How does a binder grip a surface where greasy side chains sit among polar aromatics and charges? That is the problem posed by this site on a bacterial EthD family reductase. Its valines and leucines offer nonpolar contact, while its tyrosines, histidine, arginines and aspartates carry groups that need partners when water is taken away.

The target sequence: MIQVSVMYANTPGARFDFDYYNGPHVDLVRRTLEPAGLVELRNLKGIGGGEPGSEPPYLVIGLLTFNTMEDIPNYTDLQPIIQVNEVMP

Our starting nanobody: QVQLVESGGGLVQPRGSLRLSCAASGFTGSPLAVSWYRQAPGKEREMVSTIIIPLGFINYSDSVKGRFTISRDNAKNTVYLHMNSLKPEDTAVYYCNAEYPDENPWGQGTQVTVSS

Predicted complex (target, then binder):
């Protein structure tokens, strides 16, 4: 099982519409990606860093689960930060 | 505020080709998704193609599959719609729509006319 982490960095002045991202954007992603093998989608909203009171390093982390690496297109976009992971049993 | 400008429309013969461009300005990051829609006179607007960024997942409406291709040039902040094997039924105003982290702008539209 393969999980793609999509991470949007918390940079100075960054603005992010979390309600849109976790609502209408999710709807678009599901319509587009479920036919392409998407098993699960979960969005995480950053609320803090490792130090108490610190800002989160990422505003949002999206987790997209696929059964196999073959369901994931070749990707060359330079933003956001993307990591492809194997889910450990 | 992001502004989207479509270009590349025009009059073309059946079975011809056009490349539409949707150029973005006013934002330095990547969009979350870019979609092309079209609207013929007296018809409702319909989705043509969507690219989900960052992963590059692409969807096409059944009416354009195999004939149209969406692509992106990150360096130019531009998304293209490559239209081949054009039919009179493809005649419409084509609009791009982009999702950004905090706004969802539309372009002004570009006319595509395929002579019958």
């Amino acid at each position: 099982m393969i999980q793609v982490s999509v991470m949007y960095a918390n940079t100075p002045g960054a603005r992010f519409d979390f309600d849109y991202y976790n609502g209408p954007h999710v709807d678009l992603v599901r319509r587009t990606l479920e036919p392409a093998g998407l098993v699960e989608l979960r969005n995480l909203k950053g609320i803090g860093g490792g130090e108490p009171g610190s800002e989160p390093p990422y505003l949002v982390i999206g987790l997209l689960t696929f059964n196999t690496m073959e369901d994931i297109p070749n990707y060359t976009d330079l933003q956001p930060i993307i990591q492809v992971n194997e889910v450990m049993p | 505020q992001v502004q989207l400008v479509e270009s590349g429309g025009g009059l073309v013969q059946p079975r011809g080709s056009l490349r539409l461009s949707c150029a973005a300005s006013g934002f330095t990051g990547s969009p979350l998704a870019v979609s092309w829609y079209r609207q013929a006179p007296g018809k409702e607007r319909e989705m043509v193609s969507t690219i989900i960024i960052p992963l590059g997942f692409i969807n096409y409406s059944d009416s354009v599959k195999g004939r149209f291709t969406i692509s992106r040039d990150n360096a130019k902040n531009t998304v293209y719609l490559h239209m081949n094997s054009l039919k009179p039924e493809d005649t419409a105003v084509y609009y791009c729509n982009a999702e950004y982290p905090d706004e969802n702008p539309w372009g002004q539209g570009t006319q595509v006319t395929v002579s019958s």

The nanobody's CDR1 loop meets target Tyr8, Tyr21 and His25, CDR2 spans nonpolar residues on helices and strands, and CDR3 lies along the stretch from target Arg15 to His25. Every structure here is computed, and every outcome is a prediction drawn from those models rather than a measurement. We build each mutant on the best design so far, the template, and compare the two.

## Mutant 1: P54R

We begin in CDR2 with P54R, and predicted affinity falls. The template's proline rests against target Val6, Pro80 and Ile82, whereas the mutant cannot be placed reliably on the target. A long, charged side chain probably suits this nonpolar patch poorly.

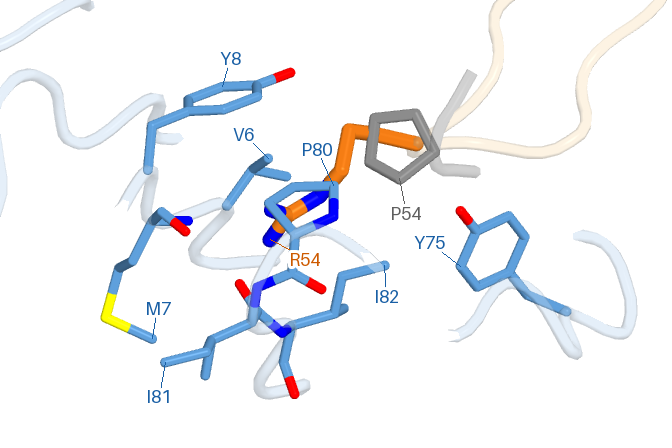
P54R overlaid on the template's pose near target Val6, Pro80 and Ile82, with the old side chain gray, the new one orange and target residues blue. Throughout, dashed lines are the polar contacts of just the one model drawn; the discussion ignores those that don't recur across predictions.

## Mutant 2: I53V

Next door, I53V is predicted to be harmless. Isoleucine only grazes target Tyr8, Tyr75 and Asp77. With valine, a backbone hydrogen bond to Tyr75 appears, while binder Pro54 loses target Ile82. These small changes may cancel, and we keep the template.

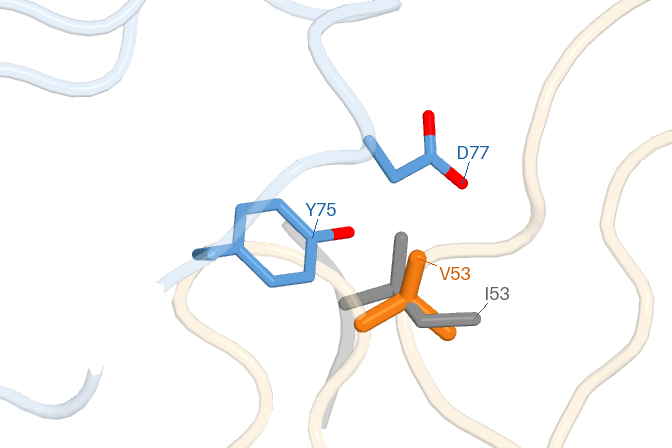
I53V beside target Tyr75 and Asp77.

## Mutant 3: L32W+N59G

With L32W+N59G, predicted affinity rises sharply. In CDR1, tryptophan keeps leucine's contacts with target Tyr8, Tyr21 and His25 and extends to Phe16 and Tyr20. In CDR2, glycine gives up most of asparagine's contact with target Thr32. Nearby packing shifts, and framework Arg72 loses its salt bridge to target Asp77.

A broad indole filling an aromatic cluster is the likely explanation, although the edits arrive together and we cannot divide the credit. Both enter the template.

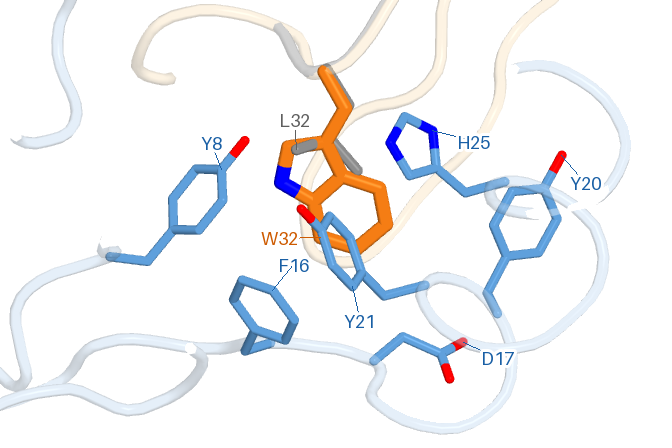
L32W among target Tyr8, Phe16, Tyr20, Tyr21 and His25.

## Mutant 4: D102K

Reversing a CDR3 charge with D102K ranks worse. Aspartate forms a salt bridge with target Arg15; lysine still lies against that arginine but cannot pair with it. Bringing like charges together may be the cost.

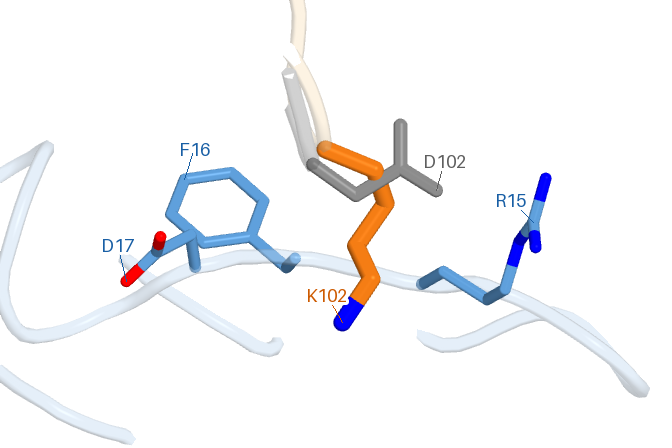
D102K near target Arg15, Phe16 and Asp17.

## Mutant 5: G56R

G56R leaves predicted affinity about level. The CDR2 glycine brushes target Pro73, and arginine reaches Thr76 instead. There seems to be room for a large side chain but little reward, so glycine stays.

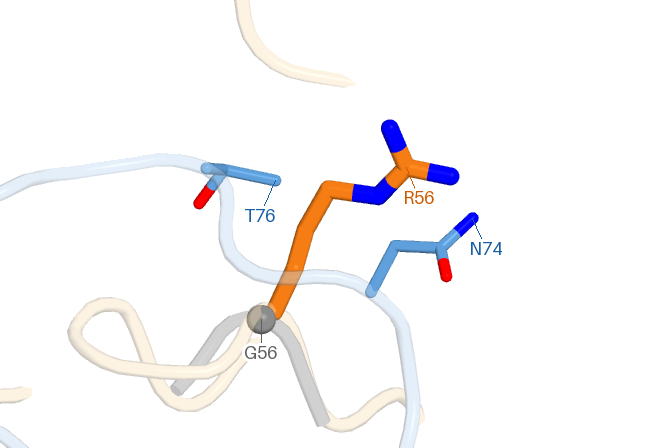
G56R beside target Asn74 and Thr76.

## Mutant 6: F57L+P101K

The calculation strongly disfavors F57L+P101K. In CDR2, Phe57 lies against target Leu33, Phe66, Ile72 and Pro73; leucine trades Phe66 and Ile72 for Val29 and Tyr75. In CDR3, Pro101 shares a backbone hydrogen bond with target Asp17, while lysine finds no lasting contact. The whole nanobody sits differently, and either edit could be responsible.

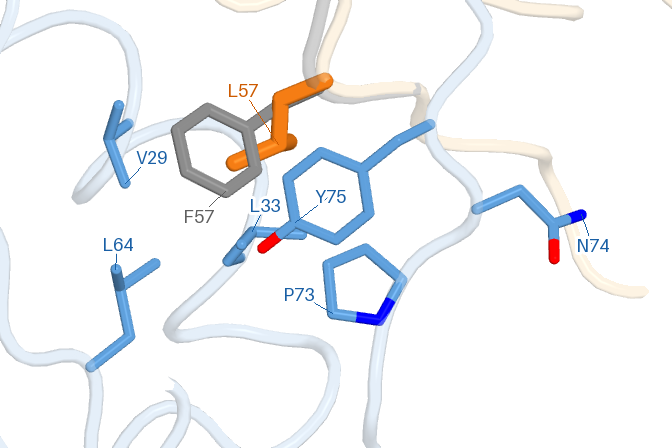
F57L near target Val29, Leu33, Pro73 and Tyr75, with the template overlaid on the new pose.

## Mutant 7: W32Y

Exchange one aromatic for another with W32Y, and predicted affinity falls steeply. Tyrosine retains target Tyr8, Phe16, Tyr21 and His25 but no longer reaches Tyr20. This single edit suggests that aromatic character alone is insufficient: the size and shape of the indole appear to matter.

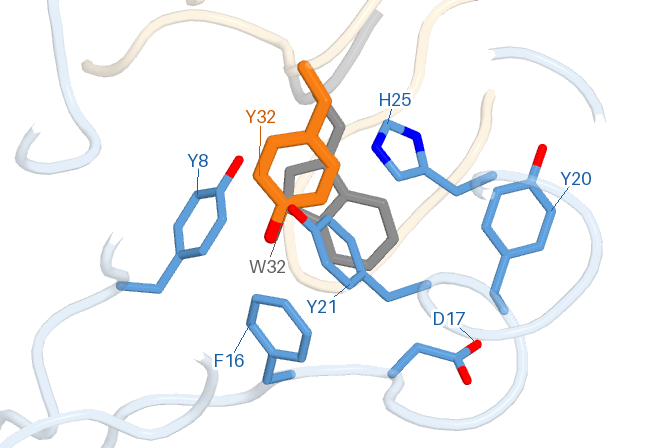
W32Y among target Tyr8, Phe16, Tyr20, Tyr21 and His25.

## Mutant 8: P54D+N104Y

P54D+N104Y is predicted to be harmful. Aspartate keeps target Pro80 and hydrogen-bonds to Tyr8, but loses Val6 and Ile82, and binder Leu55 loses target Val4. In CDR3, tyrosine keeps asparagine's contact with target Tyr20 and adds a hydrogen bond to Asp17. The new bonds may not repay putting a charge on a nonpolar patch, though neither edit is tested alone.

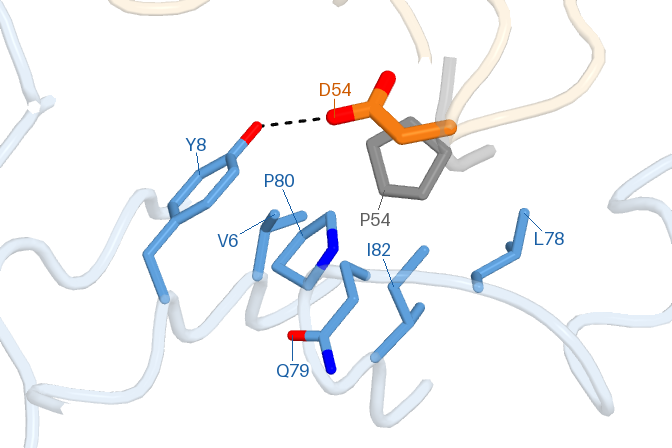
P54D near target Val6, Tyr8, Pro80 and Ile82.

## Mutant 9: L55M

L55M ranks alongside the template. This CDR2 leucine touches target Val4, Val6, Leu64 and Ile82, of which methionine keeps Val4 and Ile82. Meanwhile, binder Ser30 and Arg72 gain polar contacts with target Asp77. A flexible nonpolar substitute seems acceptable, but leucine remains.

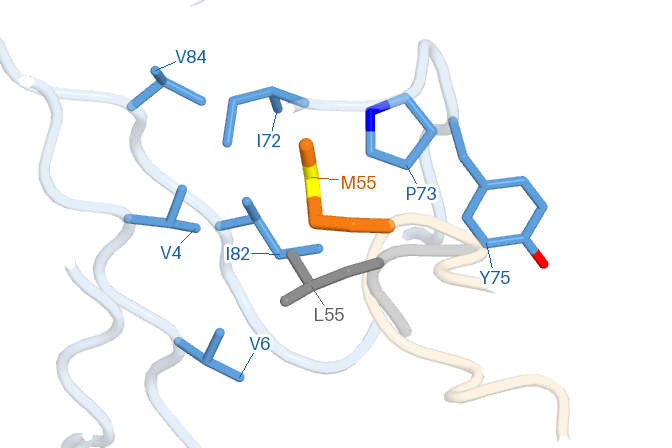
L55M near target Val4, Val6 and Ile82.

## Mutant 10: I58A+N104V

I58A+N104V ranks better. In CDR2, position 58 only skims target Thr32 with either side chain, and Val104 leans on target Tyr20 as asparagine does. Binder Ile52 loses target Leu28, and binder Glu99 loses its hydrogen bond to Tyr20. Valine may suit an aromatic neighbor, but the contacts do not explain the gain. We carry both edits forward.

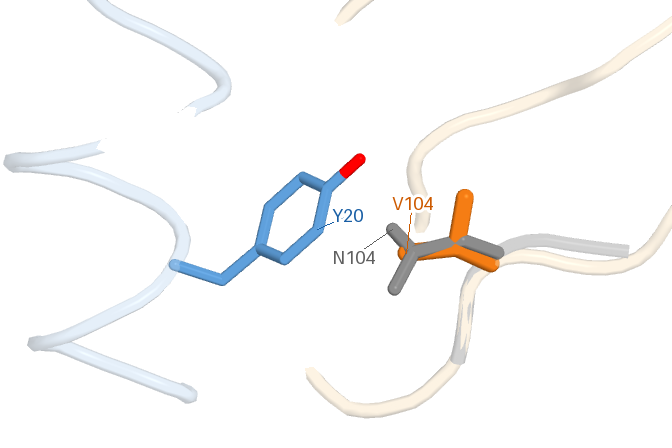
N104V beside target Tyr20.

## Mutant 11: I52E

I52E, in CDR2, is predicted to be helpful. Isoleucine contacts target Val29 and Thr32, while glutamate lies against Leu33 without forming a salt bridge. Around it, binder Ala33 gains target Leu28, binder Thr50 hydrogen-bonds to target Arg31, and binder Phe57 regains target Ala36, although binder Pro54 loses target Val6. The benefit may come from this resettling more than from the charge. This mutant becomes the template.

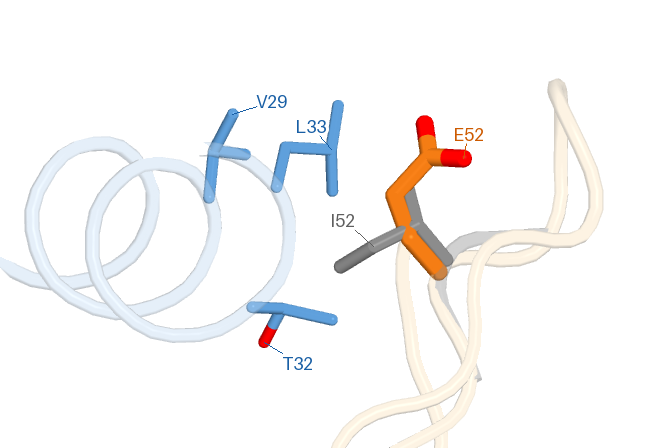
I52E near target Val29, Thr32 and Leu33.

## Mutant 12: W32S+F57Y

W32S+F57Y ranks far worse. Where tryptophan spans the aromatic cluster, serine scarcely reaches target Tyr8 and His25. Tyrosine at binder position 57 keeps most of phenylalanine's contacts and hydrogen-bonds to the backbone of target Asp71, while binder Leu55 shifts from target Ile82 to Phe66. Given W32Y, we suspect the missing indole, without being able to clear F57Y.

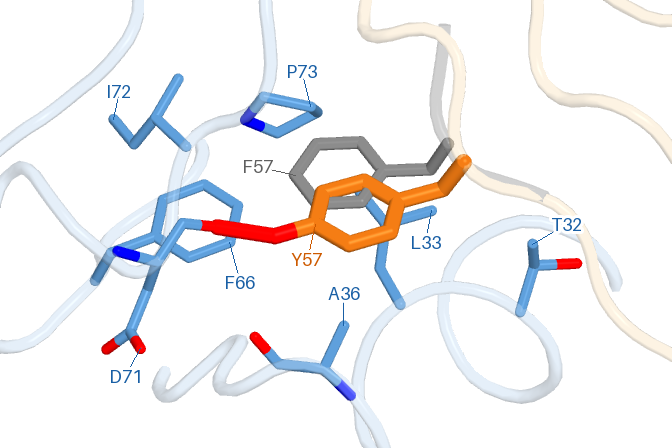
F57Y among target Leu33, Ala36, Phe66, Asp71 and Pro73.

## Mutant 13: T50A+P54R

Predicted affinity falls a long way with T50A+P54R. In the template's CDR2, Thr50 touches target Leu28 and hydrogen-bonds to Arg31, and binder Pro54 meets target Pro80. The mutant yields no trustworthy complex. Alanine removes a hydroxyl, but arginine is already disfavored alone on the starting design, so alanine's share is unknown.

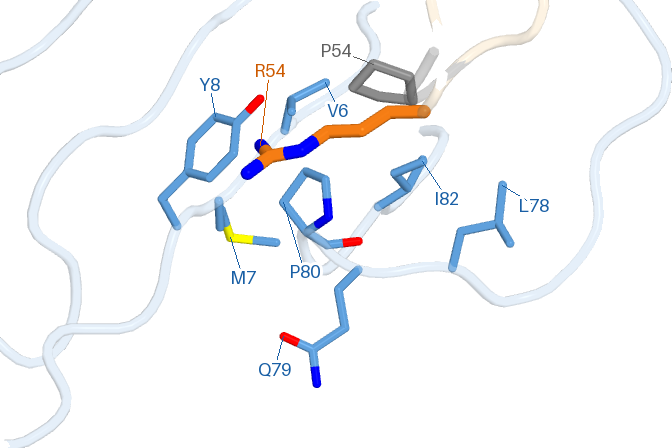
P54R overlaid on the template's pose near target Val6, Tyr8, Pro80 and Ile82.

## Mutant 14: P101N

On its own, P101N is predicted to be very harmful. Proline sits against target Phe16 and makes the backbone hydrogen bond to Asp17; with asparagine, the nanobody's placement becomes uncertain. Proline restricts backbone motion, so it may hold CDR3 in shape for that pairing, which would also fit the earlier mutant containing P101K.

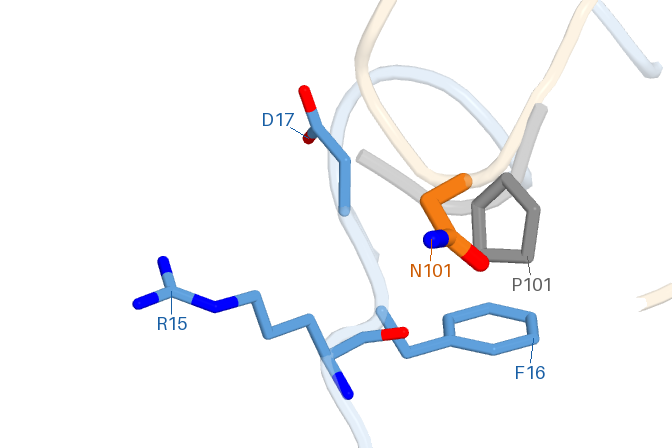
P101N overlaid on the template's pose beside target Arg15, Phe16 and Asp17.

## Mutant 15: D102S

D102S makes little difference to the ranking. Serine stays against target Arg15 without the salt bridge, so that bridge looks dispensable. Recall that lysine here is disfavored: its positive charge or bulk now seems a likelier cause than the loss of aspartate. The template keeps Asp102.

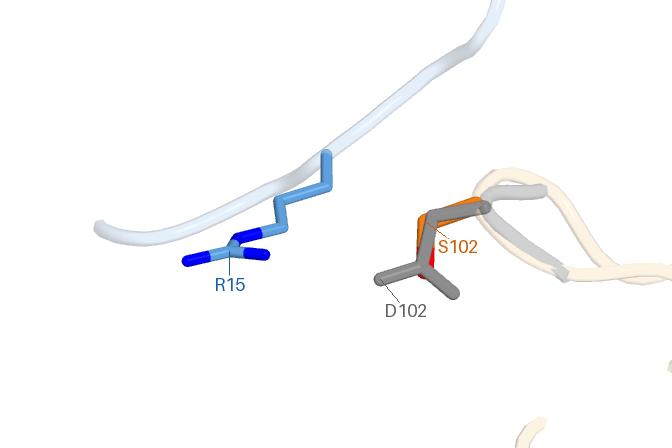
D102S beside target Arg15.

## Mutant 16: S35T+L55Y

S35T+L55Y is heavily disfavored by the calculation. Ser35 in CDR1 has only glancing contact with target Leu28 and Arg31, while binder Leu55 nestles against target Val4 and Ile82. No dependable arrangement emerges for the mutant. Since methionine is tolerated, tyrosine's rigid bulk or hydroxyl may be the trouble, though threonine could contribute.

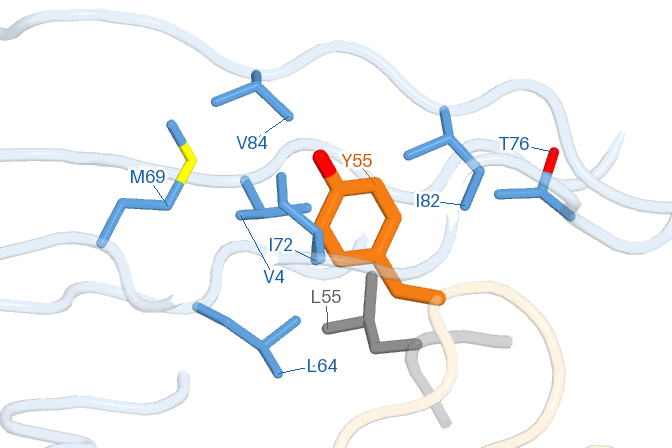
L55Y overlaid on the template's pose near target Val4, Leu64 and Ile82.

## Mutant 17: S35G+G59K

With S35G+G59K, predicted affinity falls. Lysine reaches target Arg31 and Thr32, improving on glycine's faint contact, while binder position 35 loses its light touch. Binder Thr50 lets go of target Leu28 and Arg31, and binder Glu99 loses its packing against target His25. Lysine may repel or displace Arg31, or the new glycine may loosen its surroundings.

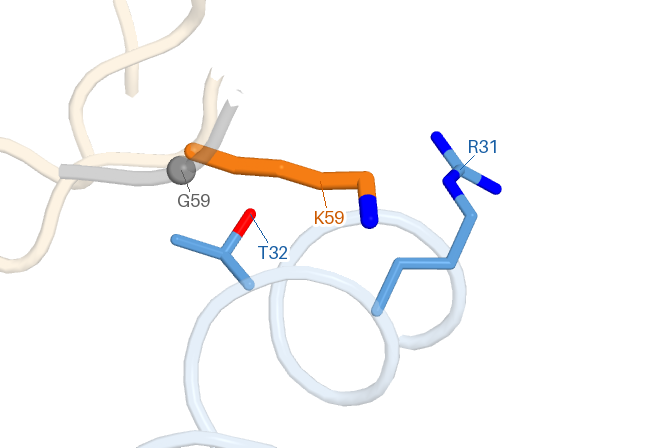
G59K beside target Arg31 and Thr32.

## Mutant 18: E99S+D102Y

The CDR3 pair E99S+D102Y ranks worse. In this template, Glu99 hydrogen-bonds to target Tyr20 and His25, whereas serine merely touches Tyr20. Tyrosine keeps contact with target Arg15 without a salt bridge, and binder Thr50 loses its bond to target Arg31. Because D102S sheds the bridge harmlessly, the lost glutamate bonds are a plausible cause, though tyrosine's bulk is untested alone.

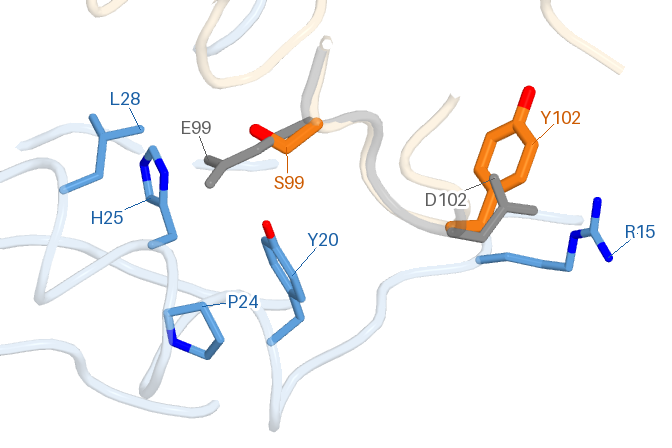
E99S+D102Y near target Arg15, Tyr20 and His25.

## What this target asks of a binder

The best design overall is mutant 11, carrying L32W+I52E+I58A+N59G+N104V. It ranks far better than the start, and its interface is predicted with confidence.

Its sequence: QVQLVESGGGLVQPRGSLRLSCAASGFTGSPWAVSWYRQAPGKEREMVSTIEIPLGFAGYSDSVKGRFTISRDNAKNTVYLHMNSLKPEDTAVYYCNAEYPDEVPWGQGTQVTVSS

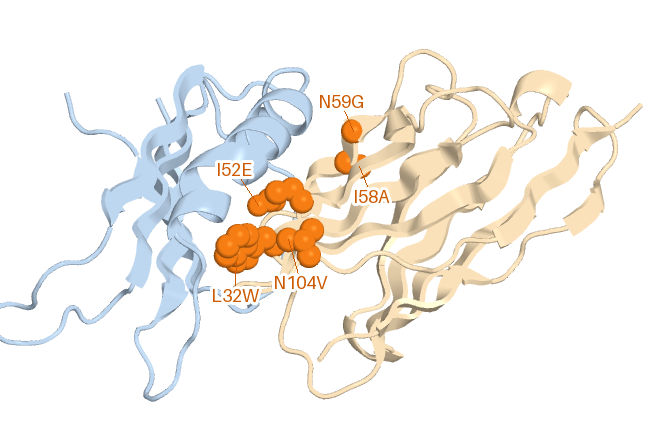
The final complex, with the target pale blue, the binder pale orange and side chains that differ from the start as orange spheres.

So what do the predictions favor? Most clearly, they favor tryptophan at binder position 32, filling the target's aromatic cluster, and proline at 101, beside target Phe16 and Asp17. In CDR2 they prefer a compact proline at 54 and leucine or methionine at 55. Binder Phe57 supplies further nonpolar contact, and Thr50 and Glu99 supply hydrogen bonds, though their support comes only from paired edits. Glutamate is favored at 52, while Ala58, Gly59 and Val104 belong to favored pairs.

The predictions argue against shrinking binder Trp32, replacing Pro101, or putting a positive charge at 54 or 102, and more tentatively against aspartate at 54, tyrosine at 55 and lysine at 59. Across this site, they appear to reward fit and loop shape more consistently than an extra hydrogen bond or salt bridge.